The target is an (S)-ureidoglycine aminohydrolase cupin domain-containing protein from Burkholderiales.

Target sequence: MSKLIRIETQDLSRAKSGKPSRPISGNTTYLTLESFTASNDQLSSGVWEATAGSFRSNCAGYVEFCHILEGRCRVVDPDGTSHSFAAGDSFVLPEGFTGHWEVDERVKKVFFIAQTNSSGA

Starting nanobody, numbered sequentially along the chain: EVQLVESGGGVVQPGGSLRLSCAASGFAFSDYQMSWVRQAPGKGPEWVSRISKDGKYTYYADSVKGRFTISRDNSKNTLYLQMNSLRPEDTALYYCARWTYHDPFDISSSQGTLVTVSS

Co-folded model of the target and the binder:
Amino acid sequence: MSKLIRIETQDLSRAKSGKPSRPISGNTTYLTLESFTASNDQLSSGVWEATAGSFRSNCAGYVEFCHILEGRCRVVDPDGTSHSFAAGDSFVLPEGFTGHWEVDERVKKVFFIAQTNSSGA
Amino acid sequence: EVQLVESGGGVVQPGGSLRLSCAASGFAFSDYQMSWVRQAPGKGPEWVSRISKDGKYTYYADSVKGRFTISRDNSKNTLYLQMNSLRPEDTALYYCARWTYHDPFDISSSQGTLVTVSS
């Protein structure tokens, strides 16, 4: 019997830590806590928190909805266009997005990721 | 520290077979989807295959469907790629990668294993 799933956003004690593999500046670290996974790992949702810094992003093989809870960041398109986001803002990273993030103040977001069956790359 | 060590590459004739292995350490292997990525000389990285965390679901690039099989053994922290009916265009450095946020084909923790398909 399926029930609604609450997204945990406050207690990150069980979150997995990581670092961007393609940093640009700063020493960004992040925490990821997945509250929901389904469809054979193709769907996931949870919370992500990152410290200030910048890093490249590659959304090959997935699309991501983001809603910012705290902090400030900019997301920069491949052509250099910069988009600023803060608490309350929402956006979508479409499949194949190859821009970068600039985290200005420790940012926390809720995400929903849908992996696709298309070839990444 | 995350480590991914590939092995099993070599020189093989067209139509031949090779089985690649990837030994993983430094992370909870069964918590991650895994991929194979290849890079041919002078070209960018190309995604080859992906496998779900429990190993039950597999996905392939069109160029390898029907010829390559990805699998994993979570009790041994090992990822595999069985490559059959190899072609010269399969010549590449093959990397295993774990799927991560923003870097779904991250090969920074691996050295790769060279596969050369030639007569």
């Amino acid at each position: 019997m399926s029930k609604l799933i609450r997204i945990e956003t406050q207690d990150l004690s069980r979150a997995k830590s990581g670092k961007p593999s393609r940093p640009i500046s700063g020493n960004t670290t992040y925490l990821t806590l997945e509250s929901f996974t389904a469809s054979n790992d193709q769907l996931s949702s949870g919370v992500w928190e990152a410290t200030a810094g910048s890093f490249r992003s590659n959304c090959a093989g997935y699309v991501e909805f983001c809603h910012i809870l705290e902090g400030r960041c900019r997301v920069v398109d491949p052509d250099g266009t910069s988009h600023s986001f803060a608490a309350g803002d929402s956006f979508v990273l479409p499949e194949g997005f190859t821009g970068h993030w600039e985290v200005d103040e420790r940012v926390k977001k809720v995400f929903f990721i849908a992996q696709t069956n298309s070839s990444g790359a | 520290e995350v480590q991914l060590v590939e092995s099993g590459g070599g020189v093989v004739q067209p139509g031949g077979s090779l089985r690649l292995s990837c030994a993983a350490s430094g992370f909870a292997f069964s918590d991650y989807q895994m991929s194979w990525v290849r890079q041919a000389p002078g070209k960018g990285p190309e995604w080859v295959s992906r496998i779900s965390k429990d190993g039950k679901y597999t996905y392939y690039a069109d160029s390898v469907k029907g010829r390559f099989t990805i699998s994993r053994d979570n009790s041994k922290n090992t990822l595999y790629l069985q490559m059959n009916s190899l072609r010269p265009e399969d010549t590449a450095l093959y990397y295993c990668a774990r799927w991560t946020y923003h870097d779904p084909f991250d090969i920074s923790s691996s050295q790769g294993t060279l596969v050369t398909v030639s007569s």

Every structure described here, and every gain, loss or lack of change in binding, is a computed prediction rather than a measurement.

The first round changes the binder's lysine 53 to arginine, threonine 58 to serine and threonine 100 to aspartate, and predicted binding stays about the same. In CDR2, Lys53 forms a salt bridge with the target's Glu34, whereas Arg53 pairs with Asp41. Ser58 only grazes the target, and Asp100, in CDR3, gains a hydrogen bond to target Tyr30. The binder also shifts, losing its salt bridge from Asp31 to target Lys16 and some CDR3 packing. Gains and losses may cancel, and the starting design remains the parent sequence.

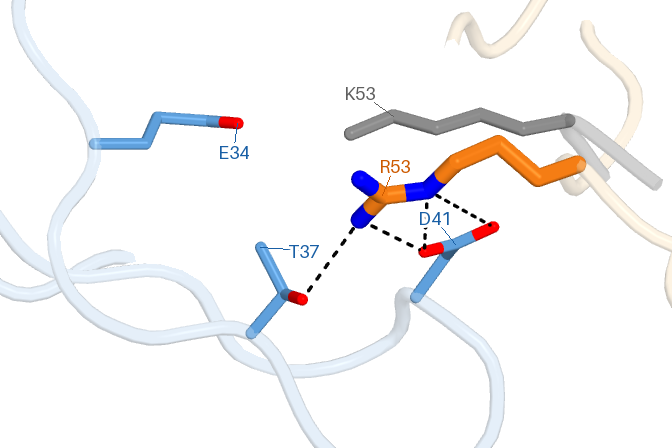
Lysine 53 to arginine, with the old side chain in gray, the new one in orange and target residues Glu34, Thr37 and Asp41 in blue. In every panel, a dashed line is a polar contact in that particular model; the description keeps to bonds found in a majority of the models.

Changing aspartate 54 to serine leaves predicted affinity essentially unchanged. This CDR2 aspartate has no steady partner, and the serine merely brushes the target's Asp41, so the charge here seems to matter little. The replacement is not kept.

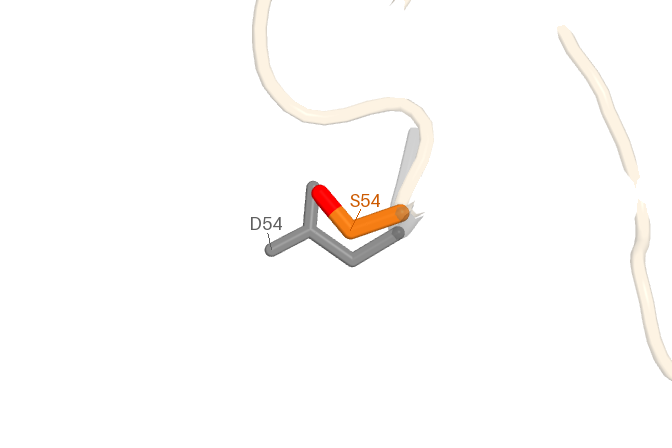
Aspartate 54 to serine, with no target residue near enough to be drawn.

With lysine 53 to histidine, predicted binding is weaker. Lysine reaches the target's Glu34 and lies against Asp41, but the histidine variant cannot be placed reliably. Histidine is shorter and mostly uncharged at neutral pH, which probably suits this acidic patch less well. The parent sequence keeps its lysine.

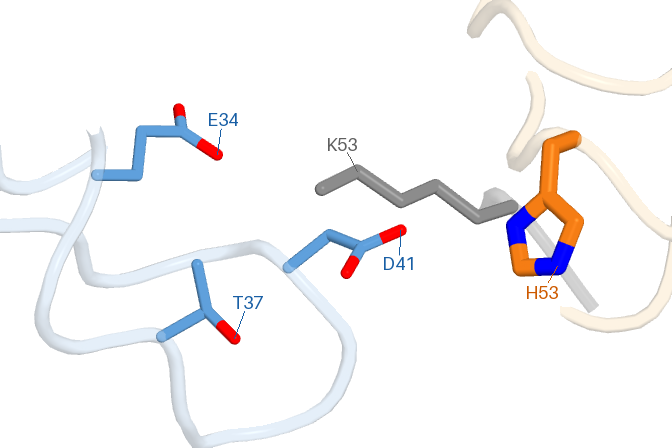
Lysine 53 to histidine, beside target Glu34, Thr37 and Asp41.

Next comes proline 104 to tyrosine, in CDR3, with no clear effect on predicted affinity. Proline rests against the target's Asn58 and Tyr62, while tyrosine meets Gly18 and Tyr30 with the binder docked differently. The tie therefore compares two arrangements and does not show that tyrosine fits the proline's site. Pro104 stays.

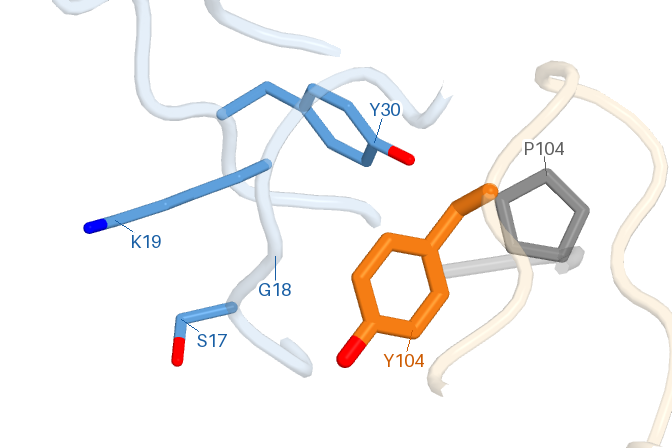
Proline 104 to tyrosine near target Ser17, Gly18, Lys19 and Tyr30, with the old binder laid onto the new pose.

Predicted affinity rises on changing aspartate 106 to glutamine. The aspartate, late in CDR3, hydrogen-bonds to the target's Ser21, which glutamine hardly reaches. The gains lie elsewhere: the binder's His102 backbone bonds to target Arg22, Asp103 settles against that same arginine, and binder Arg50 bonds to target Gln42. Meanwhile the salt bridges made by binder Asp31 and Lys53 disappear. Removing a negative charge near Asp103 may help CDR3 sit better, though the glutamine's own contacts do not explain the gain. This design becomes the parent sequence.

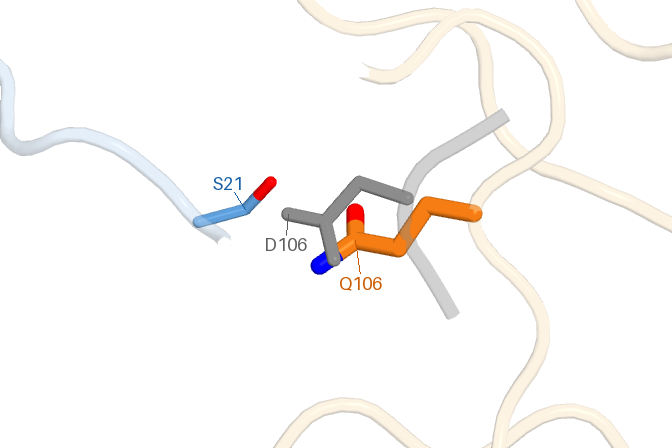
Aspartate 106 to glutamine, next to target Ser21.

Arginine 50 to glycine makes predicted binding far weaker. From the strand leading into CDR2, Arg50 hydrogen-bonds to the target's Gln42 and the backbone of Thr116. Glycine has no side chain to span that distance and may also loosen the strand. No dependable model of the complex emerges, and the arginine is retained.

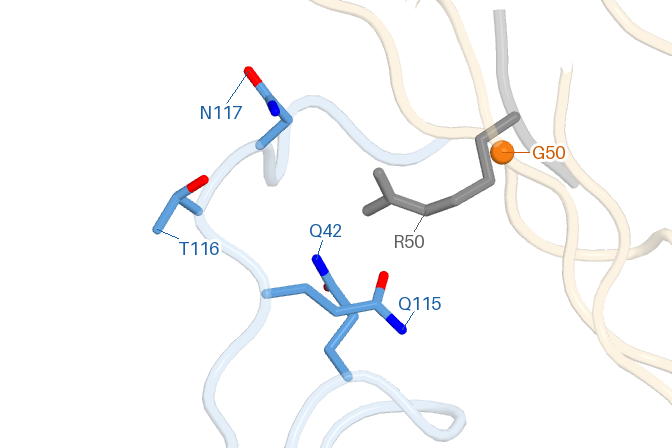
Arginine 50 to glycine, with target Gln42, Gln115, Thr116 and Asn117.

The following round takes tyrosine 101 to glutamate, and predicted affinity falls sharply. This CDR3 tyrosine lies against the target's Trp48, Glu64 and Ile113 and hydrogen-bonds to Glu64 and Lys109. The variant's position is uncertain, but glutamate would remove the ring from a partly hydrophobic site and bring a negative charge near Glu64. The replacement is dropped.

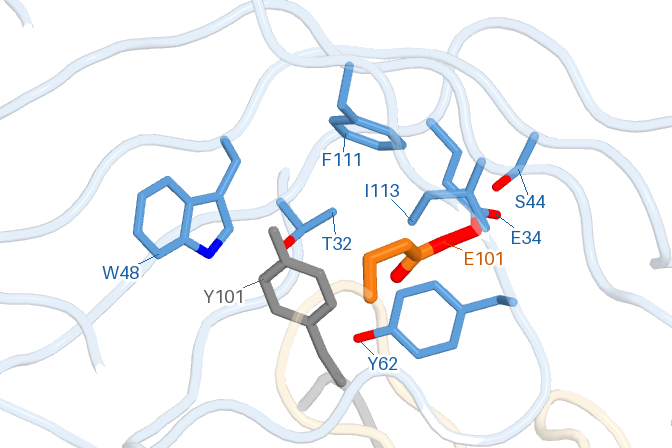
Tyrosine 101 to glutamate, among target residues including Trp48, Tyr62, Phe111 and Ile113.

For tyrosine 59 to histidine, predicted binding comes out weaker. Tyr59, on the strand leaving CDR2, bonds to the target's Gln42 and leans on it and Asn117. Histidine instead bonds to target Gln115, Thr116 and Ser118 as the binder shifts. Other contacts form too, but binder Arg50 loses its former hydrogen bonds and Tyr101 comes away from target Trp48. The new contacts apparently do not repay those losses, so Tyr59 remains.

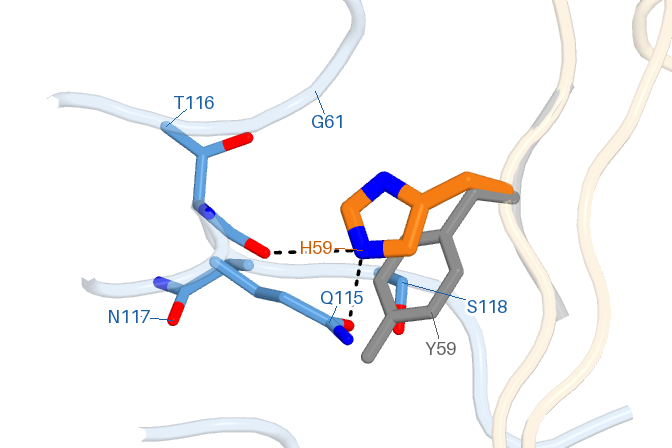
Tyrosine 59 to histidine near target Gly61 and Gln115 through Ser118, with the old binder laid onto the new pose.

Serine 52 to arginine, tyrosine 57 to aspartate and aspartate 103 to serine arrive together, and predicted affinity falls steeply. In the parent sequence, Ser52 sits at the edge of the target's Asn40 and Asp41, Tyr57 covers Asn40, and Asp103 bonds to target Ser21 and forms a salt bridge with Arg22. The variant has no trustworthy placement. Crowding at 52, a lost ring at 57 and a lost charge pair at 103 are all plausible causes that this round cannot separate. None of the replacements is kept.

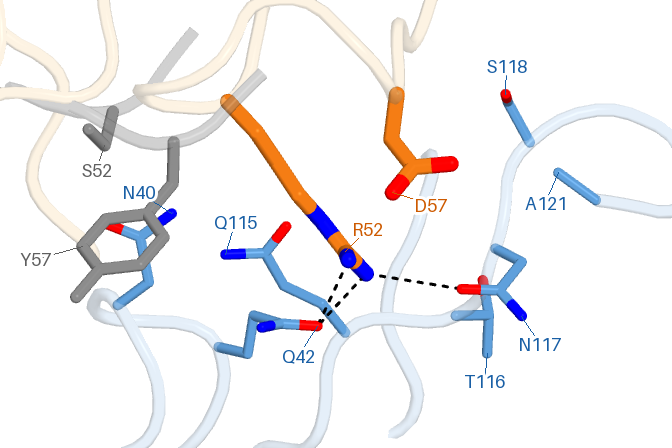
Serine 52 to arginine and tyrosine 57 to aspartate, with target residues including Asn40, Gln42 and Asn117.

Combining glutamine 33 to lysine, arginine 50 to tyrosine and phenylalanine 105 to tryptophan gives much weaker predicted binding. Beforehand, Gln33 in CDR1 touches target Asp41, Arg50 bonds to target Gln42 and Thr116, and Phe105 in CDR3 rests on target Ala60. What replaces these contacts is unresolved. Losing Arg50 would fit the glycine result, but the added charge or the larger ring at 105 could also contribute. The parent sequence stands.

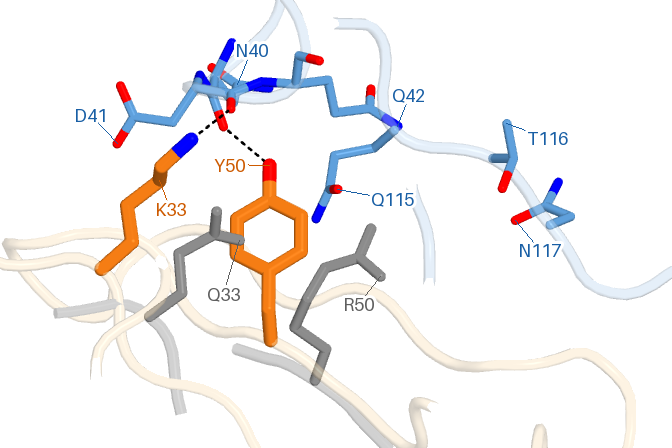
Arginine 50 to tyrosine and glutamine 33 to lysine, facing target Asn40 through Gln42 and Gln115 through Asn117.

After tryptophan 99 to methionine, predicted affinity falls a long way. Trp99, at the start of CDR3, presses against the target's Tyr62 and Gln115, and without it no convincing complex is found. Methionine is also hydrophobic, which suggests that the breadth and rigidity of the indole ring matter here. Trp99 is retained.

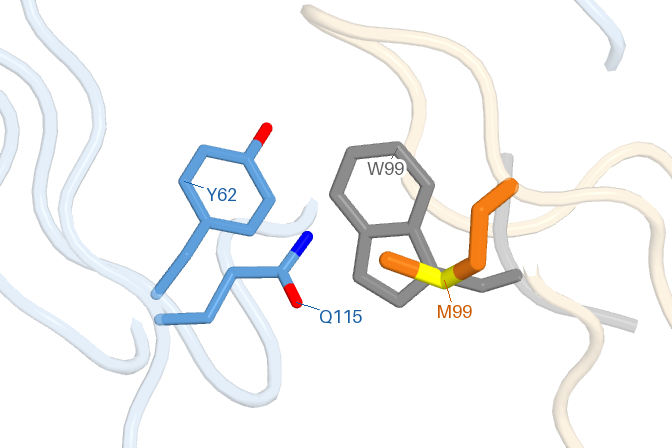
Tryptophan 99 to methionine, beside target Tyr62 and Gln115.

The next round changes lysine 53 to arginine, lysine 56 to serine and threonine 58 to alanine, and predicted binding is stronger. In the parent sequence, Lys53 contacts target Asp41 but makes no salt bridge. Arg53 keeps that contact and bridges to both Glu34 and Asp41, a role suited to its broad guanidinium group. Ser56 only skims target Asn40, and position 58 has no steady partner before or after. Binder Asp31 also regains its salt bridge to target Lys16. Arginine is the tempting explanation, but it is never tested alone against lysine, and it brought no net gain with different companions in the first round. All three replacements enter the parent sequence.

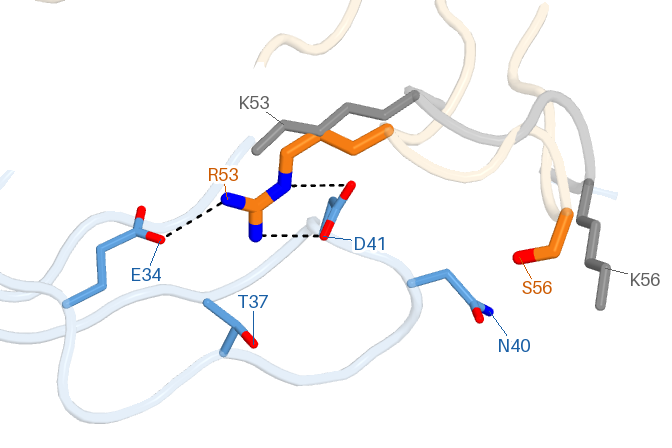
Lysine 53 to arginine and lysine 56 to serine, with target Glu34, Thr37, Asn40 and Asp41.

With threonine 100 to valine, predicted affinity rises. Both side chains make only glancing contact with the target's Ser21, so the contacts do not explain the result. Valine keeps threonine's branched shape while trading a hydroxyl for a methyl, which might help CDR3 hold its conformation. Val100 is carried forward.

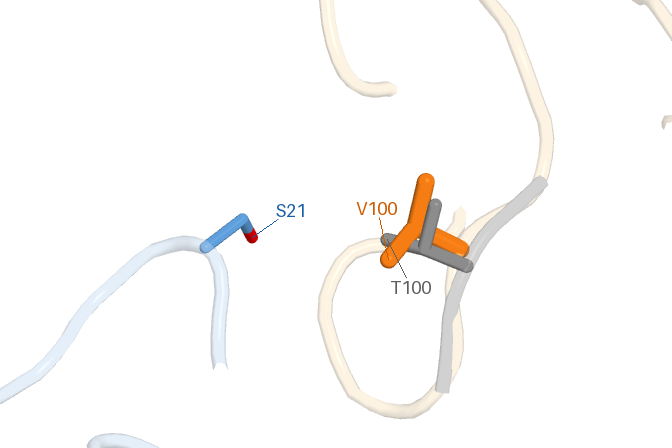
Threonine 100 to valine, near target Ser21.

Tyrosine 101 to phenylalanine leaves predicted binding far weaker. The ring still lies against the target's Trp48 and Ile113 and now meets Phe111, but the hydrogen bonds to Glu64 and Lys109 vanish with the hydroxyl. Taken with the glutamate result, this suggests that the site needs both a ring for its hydrophobic wall and a polar tip for its charged residues. Tyr101 stays.

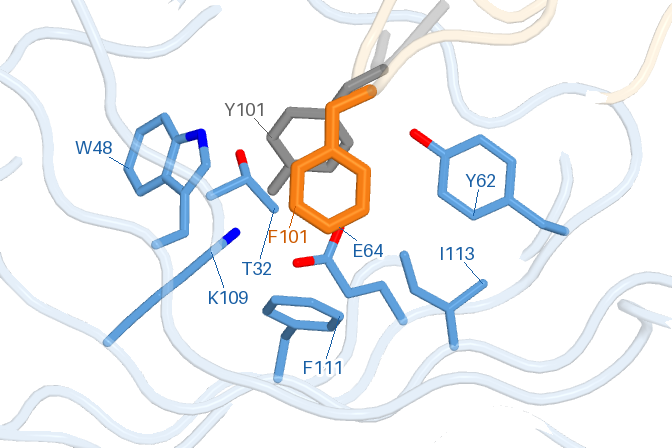
Tyrosine 101 to phenylalanine, among target residues including Trp48, Glu64, Lys109, Phe111 and Ile113.

On changing arginine 53 to asparagine, predicted affinity falls markedly. The short, neutral asparagine loses the salt bridges to target Glu34 and Asp41 and scarcely reaches the latter. Over in CDR3, His102 also loses its hold on target Arg22 and Ser57. As with histidine earlier, the likely lesson is that position 53 needs length and positive charge. The parent sequence keeps Arg53.

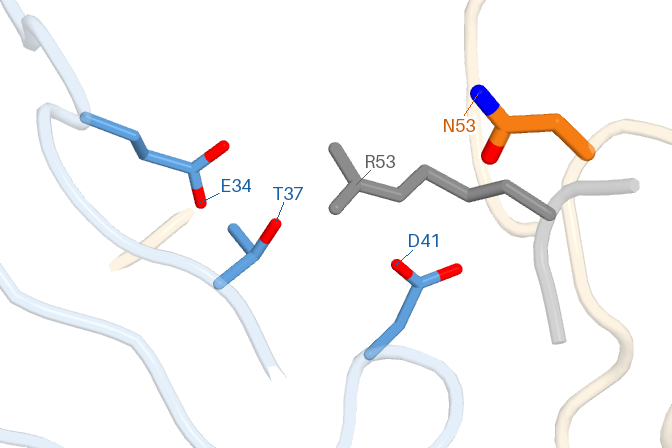
Arginine 53 to asparagine, beside target Glu34, Thr37 and Asp41.

A round of glutamine 33 to proline, arginine 50 to leucine and tyrosine 57 to asparagine yields much weaker predicted binding. In the parent sequence, Gln33 bonds to the backbone of target Asp41, Arg50 now lies along target Gln115 and bonds to Asn117, and Tyr57 covers target Asn40. The variant cannot be positioned with confidence. Proline and leucine side chains cannot make those bonds, and asparagine offers less surface than tyrosine, but no single replacement can be blamed. All are discarded.

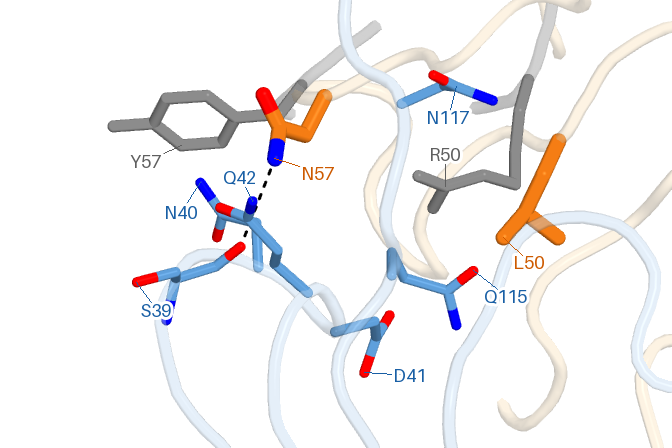
Arginine 50 to leucine and tyrosine 57 to asparagine, with target Ser39 through Gln42, Gln115 and Asn117.

The best design overall carries lysine 53 to arginine, lysine 56 to serine, threonine 58 to alanine, threonine 100 to valine and aspartate 106 to glutamine. Its predicted binding is far stronger than that of the starting nanobody, and its interface is modelled with confidence.

Final sequence: EVQLVESGGGVVQPGGSLRLSCAASGFAFSDYQMSWVRQAPGKGPEWVSRISRDGSYAYYADSVKGRFTISRDNSKNTLYLQMNSLRPEDTALYYCARWVYHDPFQISSSQGTLVTVSS

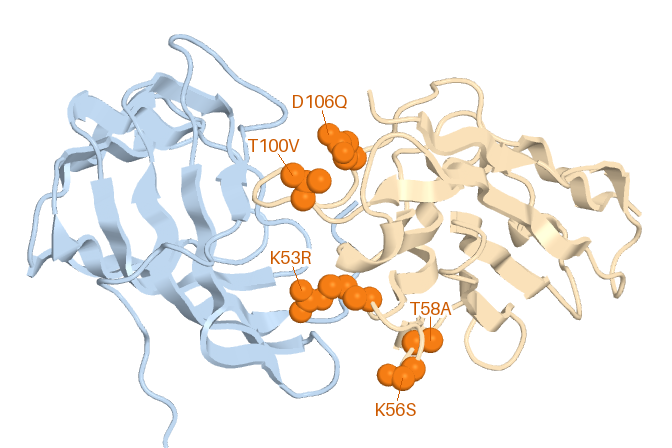
The whole final complex, with the target in pale blue, the binder in pale orange and the side chains that differ from the start as orange spheres.

Against this target, the predictions favor a binder with aromatic anchors in CDR3: a broad tryptophan at 99 against target Tyr62, and a tyrosine at 101 whose ring meets target Trp48 and Ile113 while its hydroxyl reaches Glu64 and Lys109. Beside them, binder His102 engages target Phe55, Ser57, Asn58 and Trp101, Asp103 pairs with target Arg22, and Pro104 and Phe105 cover target Ala60, although no round shows these binder residues to be individually essential. Valine at 100 and glutamine at 106 are preferred despite little direct contact.

Around CDR2, the predictions favor a long, positive side chain at 53, arginine in the best design, facing target Glu34 and Asp41. They also favor arginine at 50, reaching the target's Gln115 to Asn117 stretch, and tyrosine at 59 against target Gln42. Binder Gln33 and Tyr57 line the target's Asn40 and Asp41 loop but are changed only in combinations, while positions 54, 56 and 58 appear tolerant of small side chains. To preserve predicted affinity, avoid shorter, neutral residues at 53, stripping the side chain from 50, histidine at 59, and giving up the ring at 99 or the hydroxyl at 101.